Fitting an antibody Fv to a bacterial DUF1971 domain-containing protein

This site on a bacterial DUF1971 domain-containing protein poses a mixed chemical problem. Backbone groups offer hydrogen bonds, prolines and aromatic rings offer nonpolar surface, and charged side chains lie among them. A binder must cover the nonpolar parts without burying polar groups unpaired. All structures and binding changes here are computed, and none is confirmed by measurement.

Target: MVLPYCSTPIFDEVTLPAALRSEHHTKAGVWGVIRVIEGRLKLTYLDPASEVILTPERSGLVLPEQPHFVEPLGAMRMQVDFYDQQPSL

Starting Fv: VH: QVQLVQSGAEVKKPGSSVKVSCKASGYIFDYGQISWVRQAPGQGLEYLGIIMPDFDWTNYNEKFKGRVTITADKSTSTAYMELSSLRSEDTAVYYCARIRLRRRRSNDKKAVWGQGTMVTVSS VL: DVVMTQSPLSLPVTLGQPASISCRSSQSLLDSYGNIRLYWFQQRPGQSPRRLIYKASNRASGVPDRFSGSGSGTDFTLKISRVEAEDVGVYYCMQFDNTSLTFGQGTKLEIK

Structure prediction before any mutation:
């Protein structure tokens, strides 16, 4: 089983950092898994463009260097896990 | 091998400020956190605050009520802790630390502490 | 806020005998991956804290096997099977929840 090497704090719709709400990407060799604990979060990928609604039942995978951002859809709680190899979803 | 190297000891007067640096040698920030902790003479360890440099996110122990500011320079892999309005009770050794639950692949450790910076506040 | 409570705060031990230190958290330290966010550190006089145990029971590299950690949920124990002179110092439990560090008060281990 692949485990993350670190994780963010749990954020809510008030505390979610601005850096995550605007276009960004992970460094080479770093995967992200965006987990929703409560509520809903919209994940937008920019290349190629697409979006998905994340929920407690649907996590978001971010590939190394993949541009993206997130937006809360109302009240929510979420956490990002970082991996140094591809995780299984 | 990762090391956290802190700036040297300081002697300060009450009411002034101190800024302690913590350079992550052999390592750049990778979505982890740097924490700051102090220890007054003969006392236990006390948390000051934490920063995630990649997200400009900080969290502070409310005891210090706006007296502590933690920043980072990603280009030099250096974190800073500034404590203002110093009092004699702020005399302590100040540590930076990086804590992880799981070791990252190469040359990474789960817990790394800086060597400590003695800050003495006296008139 | 997580509160970490250690006992005893002072632990005189006869050389060669076992020692046991308790740590209790006000909240469960179990994360969503089944890992326990509990560390033990040793601080020898005049030195920085040294890692001993992570994830409640895993010995850090270079730590002698006479040190062991156990516990789950909110109750944790550090044991030294046979205390040696080099074990003198203060022992801290600590939790890390990705937001803050919280320490127990420390347990001063002395040879009597």
């Amino acid at each position: 089983m692949v485990l993350p090497y670190c994780s963010t704090p749990i954020f809510d719709e008030v505390t979610l950092p601005a850096a995550l709400r605007s276009e960004h990407h992970t460094k080479a060799g770093v995967w992200g898994v965006i987990r929703v604990i409560e509520g809903r979060l919209k994940l937008t990928y920019l290349d190629p463009a697409s979006e998905v609604i994340l929920t407690p039942e649907r996590s978001g995978l971010v590939l190394p260097e993949q541009p993206h951002f997130v937006e809360p859809l109302g009240a929510m709680r979420m956490q990002v896990d970082f991996y140094d190899q591809q995780p299984s979803l | 091998q990762v090391q956290l190297v802190q700036s040297g000891a300081e002697v300060k007067k009450p009411g002034s400020s101190v800024k302690v640096s913590c350079k992550a040698s052999g390592y750049i920030f990778d979505y982890g956190q740097i924490s700051w902790v102090r220890q007054a003479p003969g006392q236990g360890l006390e948390y000051l605050g934490i920063i995630m440099p990649d997200f400009d996110w900080t969290n502070y122990n409310e005891k210090f009520k706006g007296r502590v500011t933690i920043t980072a320079d990603k280009s030099t892999s250096t974190a800073y802790m500034e404590l203002s309005s110093l009092r004699s009770e702020d005399t302590a050794v100040y540590y930076c630390a990086r804590i992880r639950l799981r070791r990252r692949r190469s040359n990474d450790k789960k817990a790394v502490w800086g060597q400590g910076t003695m800050v003495t506040v006296s008139s | 806020d997580v509160v970490m409570t250690q006992s005893p705060l002072s632990l005189p031990v006869t050389l060669g005998q076992p020692a046991s230190i308790s740590c209790r958290s006000s909240q469960s330290l179990l994360d969503s991956y089944g890992n326990i966010r509990l560390y033990w550190f040793q601080q020898r006089p005049g030195q920085s804290p040294r890692r001993l145990i992570y994830k409640a029971s895993n010995r850090a590299s270079g730590v002698p096997d006479r040190f062991s950690g156990s516990g789950s949920g909110t109750d944790f124990t550090l044991k030294i099977s046979r205390v040696e002179a080099e074990d003198v110092g203060v022992y801290y439990c600590m939790q890390f929840d990705n937001t803050s560090l919280t320490f127990g008060q420390g347990t001063k281990l002395e040879i009597k």

Numbering is sequential along each chain. Binder residues are marked VH or VL, and all others belong to the target. Each mutant is made from and compared with the working design, the best so far.

VH Asp30Asn + VL Tyr33Ala is predicted to bind far more weakly than the start. Beforehand, the CDR-H1 aspartate hydrogen-bonds through its backbone to Tyr5, while the CDR-L1 tyrosine lies against Leu3, Pro4 and Asp81 and bonds to Asp81 and Tyr83. The mutant cannot be placed reliably, and neither change can be blamed alone.

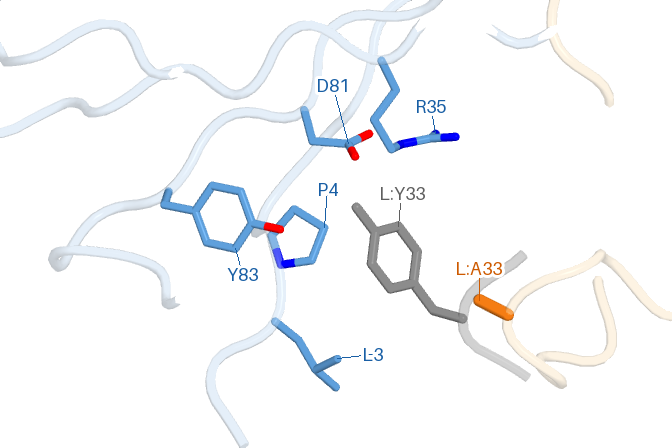
VL Tyr33Ala overlaid on the earlier pose, with the old side chain gray, the new one orange, and target residues including Pro4, Asp81 and Tyr83 blue. The close-ups each come from a single predicted structure, whose polar contacts are dashed; the description keeps to bonds found in a majority of the models.

With VH Phe29Leu + VH Arg102Gly, the modelled grip is much worse. The CDR-H1 position loses its backbone hydrogen bond to Lys27, and the CDR-H3 position gives up packing against Leu3 and Pro4 and a bond to the Pro4 backbone. Both replacements merely graze Tyr5, and glycine may also loosen its loop.

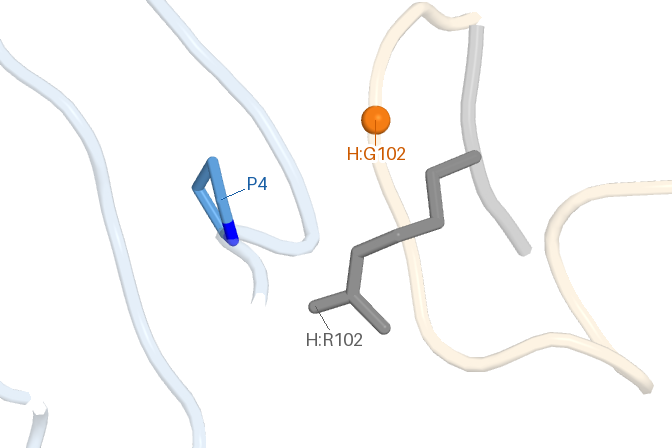
VH Arg102Gly near Pro4, with the old binder overlaid on the new pose.

The model suggests that VH Tyr31Arg leaves affinity far lower. This CDR-H1 tyrosine rests against Thr26, Lys27, Val30 and Phe82 and bonds to the Lys27 backbone. No dependable pose emerges for arginine, whose positive charge plausibly suits neither the nonpolar surface nor the lysine.

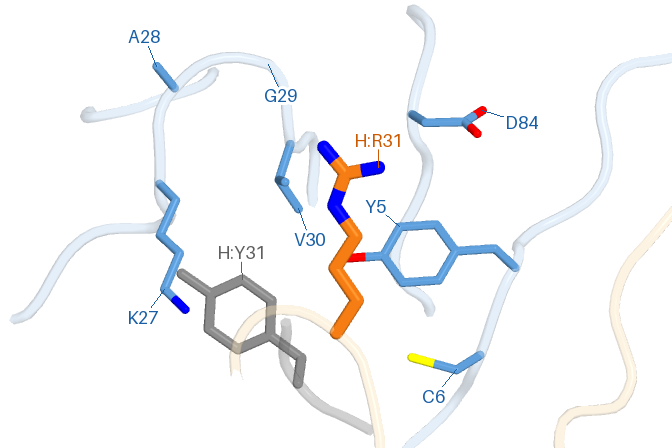
VH Tyr31Arg overlaid on the earlier pose, near Tyr5, Lys27, Val30 and Asp84.

VH Phe55Trp is predicted to bind much more weakly. In CDR-H2, phenylalanine meets a hydrophobic patch of Pro17, Leu20 and Phe82. The larger indole may crowd it, although the mutant's placement is too uncertain to show this.

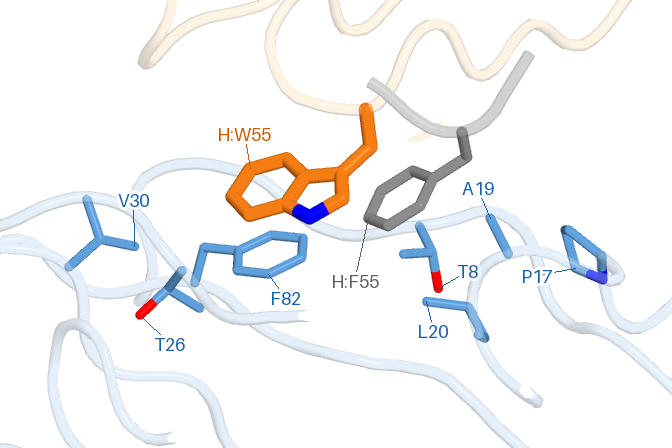
VH Phe55Trp beside Pro17, Leu20 and Phe82.

With VH Phe55Leu, the binder is expected to grip better, and this becomes the working design. Of the ring's partners, leucine keeps only the helical Leu20, so the contacts alone do not explain the gain. A smaller, more flexible hydrophobe may settle in with less strain.

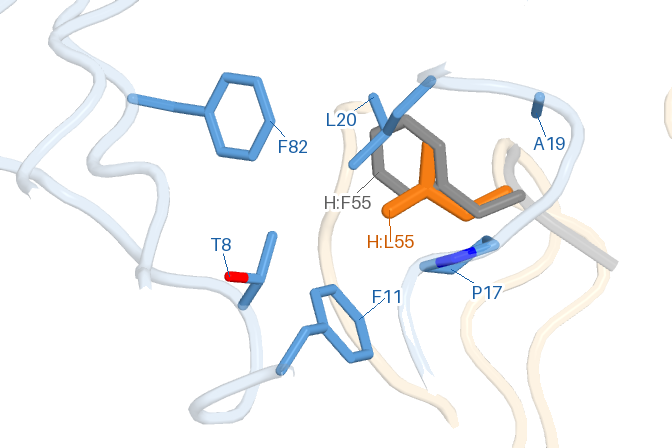
VH Phe55Leu beside Phe11, Pro17, Leu20 and Phe82.

The model puts affinity far lower after VH Gln33Leu + VL Asn98Gly. The CDR-H1 glutamine bonds to the Ser7 backbone, and the CDR-L3 asparagine sits against Ser7 and Thr8. Neither replacement holds a lasting contact, so the pair probably suffers from releasing this stretch with both chains at once.

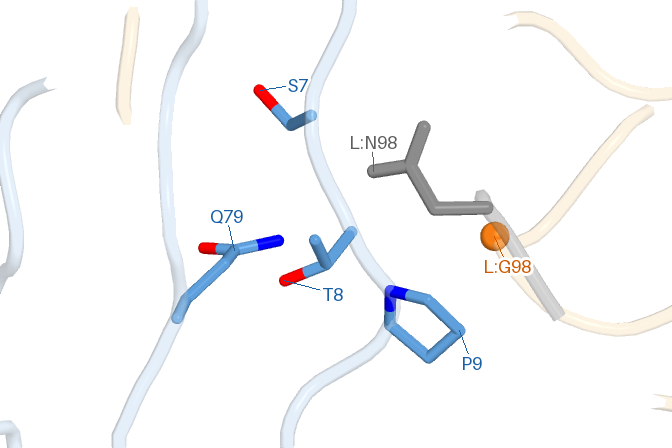
VL Asn98Gly near Ser7, Thr8 and Pro9.

VH Asp54Ala + VL Asn98His is computed to bind far more weakly than the working design. Alanine removes the CDR-H2 salt bridge to Lys27, and histidine only brushes Ser7, Thr8, Pro9 and Gln79 in place of asparagine's firmer packing. VH Asp30 takes up a salt bridge to Lys27 but loses its bond to Tyr5, apparently an inadequate repair.

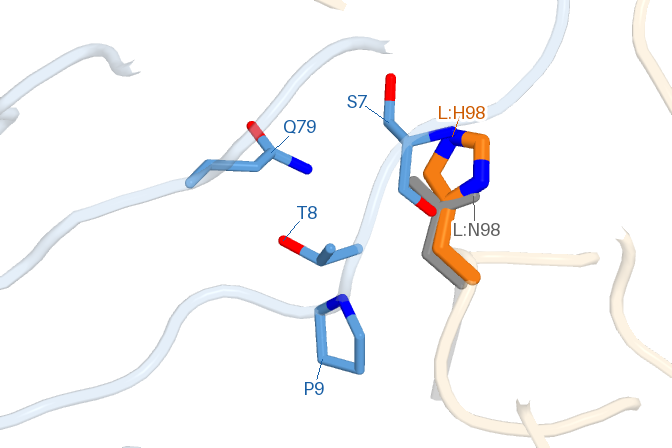
VL Asn98His near Ser7, Thr8, Pro9 and Gln79.

With VL Tyr33Val, the predicted grip is far worse. Valine lacks the reach and the hydroxyl with which tyrosine engages Leu3, Pro4, Asp81 and Tyr83. Without a trustworthy pose, however, we cannot tell whether the harm comes from removing tyrosine or from introducing valine.

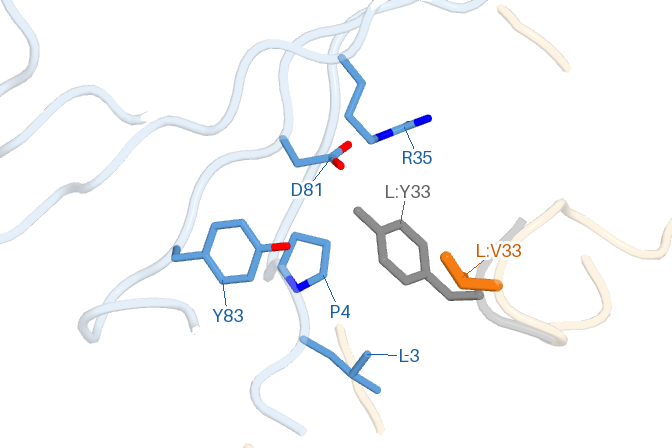
VL Tyr33Val overlaid on the earlier pose, near Leu3, Pro4, Asp81 and Tyr83.

The model suggests that VL Thr99Ser leaves affinity about where it was. A glancing touch on Pro9 from CDR-L3 becomes closer packing, so the threonine methyl seems dispensable. The change is not kept.

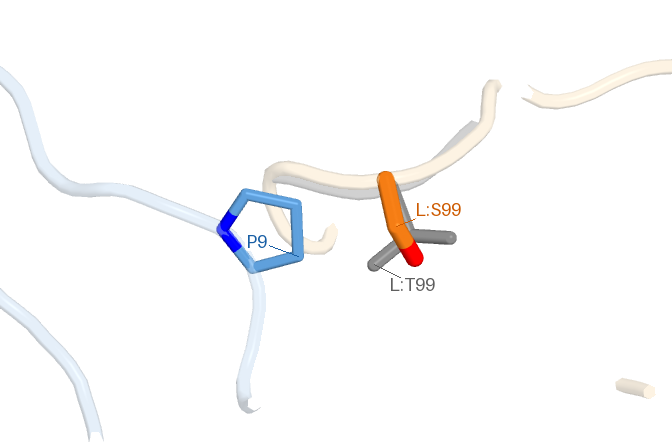
VL Thr99Ser beside Pro9.

VH Tyr31Gly is predicted to bind more weakly. The ring's packing and its bond to the Lys27 backbone give way to faint contact with Cys6 and Phe82. The penalty is milder than arginine's was in the starting design, suggesting that an empty space here costs less than an ill-suited charge.

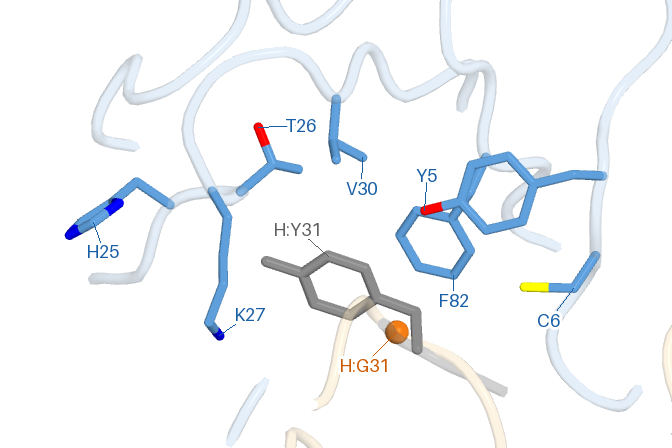
VH Tyr31Gly near Thr26, Lys27, Val30 and Phe82.

With VH Asp54Gln + VH Leu55Ile, the computed grip is much worse, and no reliable pose is found. Neutral glutamine cannot preserve the Lys27 salt bridge, and isoleucine branches closer to the backbone, which may spoil the fit against Leu20. Either or both could be responsible.

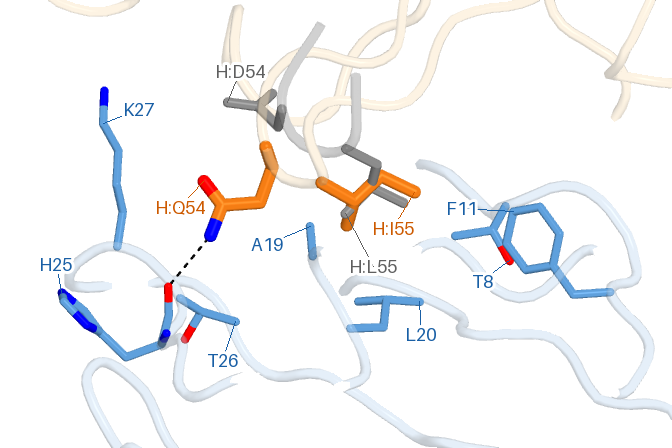
VH Asp54Gln + VH Leu55Ile near Phe11, Leu20 and Lys27.

The model suggests that VH Gln33Tyr + VH Arg103Asp raises affinity, and both changes enter the working design. Tyrosine preserves glutamine's bond to the Ser7 backbone and adds packing against Cys6 and Pro9. VH position 103, in CDR-H3, has no stable target contact before or after, but nearby VH Leu101 now meets Pro4 and pairs backbone to backbone with Tyr5. VH Leu55 reaches Pro17, while VH Tyr31 lets go of Lys27 and Val30. The new ring is a tempting explanation, yet the charge reversal could also help by reshaping an arginine-rich loop.

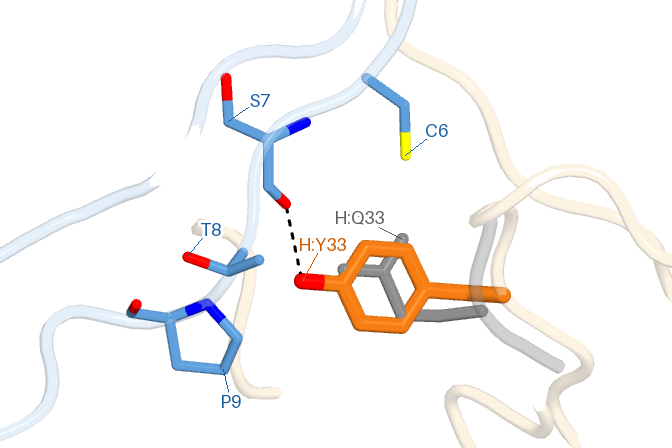
VH Gln33Tyr beside Cys6, Ser7, Thr8 and Pro9.

VH Trp57Leu is expected to bind far more weakly. The CDR-H2 indole covers Pro9 and Phe11, whereas leucine shifts to Phe11 and Pro17. VH Leu55 loses those same two partners, and VH Met52 leaves Thr8 for Phe82. The broad ring probably both covers the proline and keeps its neighbours in position.

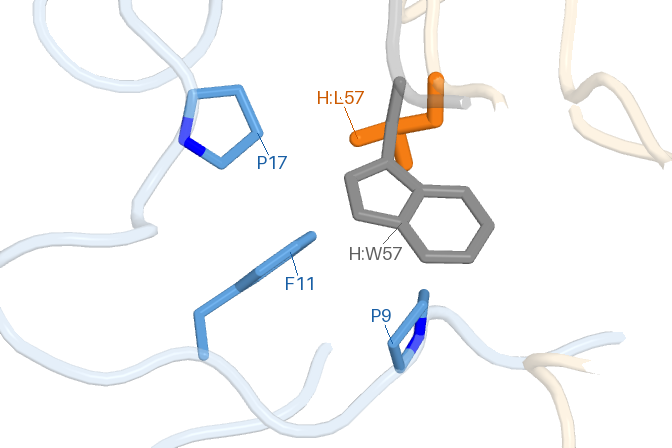
VH Trp57Leu beside Pro9, Phe11 and Pro17.

With VH Leu55Val + VL Asn98Leu, the modelled grip is far worse. The shorter valine keeps Leu20 but loses Phe11 and Pro17, while the VL residue trades Ser7 for Pro9. VH Leu101 also disengages from Pro4 and Tyr5, so the damage seems to spread beyond the changed positions.

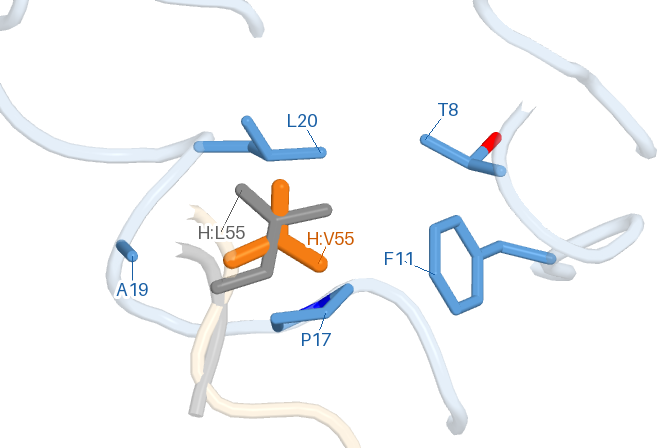
VH Leu55Val beside Phe11, Pro17 and Leu20.

The model leaves affinity essentially unchanged after VH Arg105Ala + VH Lys109Phe, and this CDR-H3 pair is not kept. Alanine drops the arginine's contacts with Asp84 and Gln85, while VH position 109 engages the target in neither form. A new salt bridge from VH Arg100 to Asp84 may compensate.

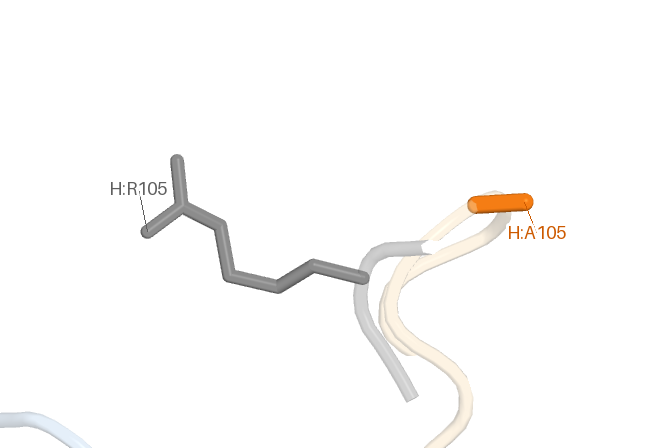
VH Arg105Ala with the old binder overlaid on the new pose and no target residue near enough to draw.

VH Gly32Thr + VH Tyr33Leu is predicted to bind more weakly. Threonine, like glycine, only skims Cys6. Leucine keeps Cys6 but loses Pro9 and the Ser7 backbone bond, a likely cost, although threonine could also strain CDR-H1.

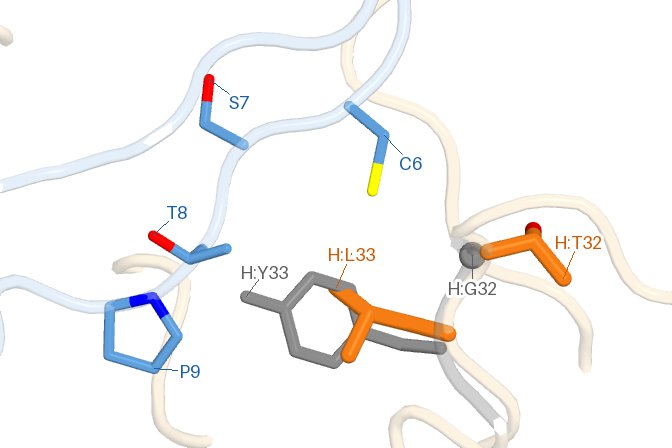
VH Gly32Thr + VH Tyr33Leu beside Cys6, Ser7 and Pro9.

With VL Tyr33Gly, the computed grip is about the same, and the working design keeps tyrosine. Glycine surrenders the packing on Leu3, Pro4 and Asp81 and the bonds to Arg35, Asp81 and Tyr83, while VH Arg102 gains Pro4 and VL Asn98 gains Thr8. Lost tyrosine contacts therefore do not readily explain the valine result. Glycine may let the loop adjust, or the VH changes adopted since may make this position less important.

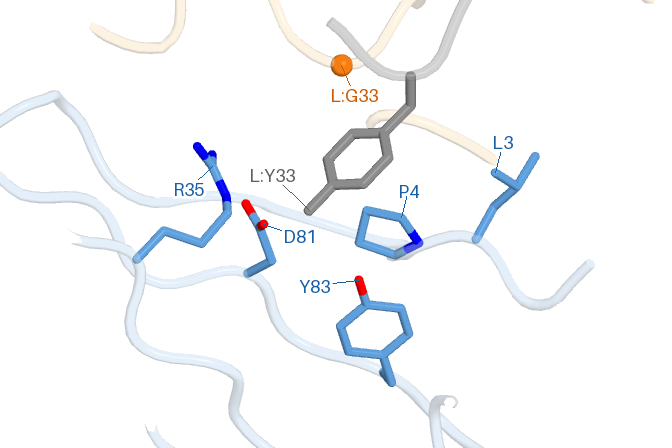
VL Tyr33Gly near Leu3, Pro4, Arg35, Asp81 and Tyr83.

The best design of the series carries VH Gln33Tyr + VH Phe55Leu + VH Arg103Asp. It is predicted to bind far more tightly than the start, with a confidently modelled interface.

Final Fv: VH: QVQLVQSGAEVKKPGSSVKVSCKASGYIFDYGYISWVRQAPGQGLEYLGIIMPDLDWTNYNEKFKGRVTITADKSTSTAYMELSSLRSEDTAVYYCARIRLRDRRSNDKKAVWGQGTMVTVSS VL: DVVMTQSPLSLPVTLGQPASISCRSSQSLLDSYGNIRLYWFQQRPGQSPRRLIYKASNRASGVPDRFSGSGSGTDFTLKISRVEAEDVGVYYCMQFDNTSLTFGQGTKLEIK

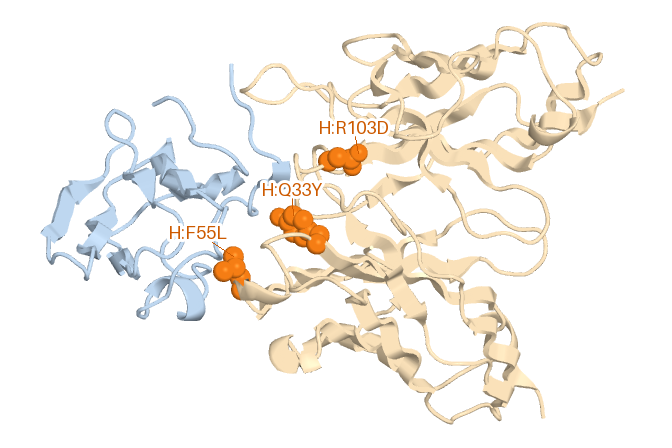
The final complex, with the target pale blue, the binder pale orange and side chains that differ from the start as orange spheres.

The predictions favor an interface carried mainly by VH. They prefer tryptophan at VH 57 over Pro9 and Phe11, leucine rather than an aromatic ring at VH 55 against Leu20, and tyrosine at VH 31 beside Thr26 and Phe82. On the less direct evidence of paired changes, they favor a tyrosine at VH 33 that both packs and bonds to the Ser7 backbone, accompanied by VH Asp103, along with an acid at VH 54 facing Lys27, arginine at VH 102 and asparagine at VL 98. They disfavor extra bulk at VH 55, leucine at VH 57, arginine or glycine at VH 31, and valine at VL 33. VL 99, VH 105 and VH 109 appear more tolerant, and VL 33 accepts glycine in the final design, so a richly connected side chain is not necessarily an indispensable one.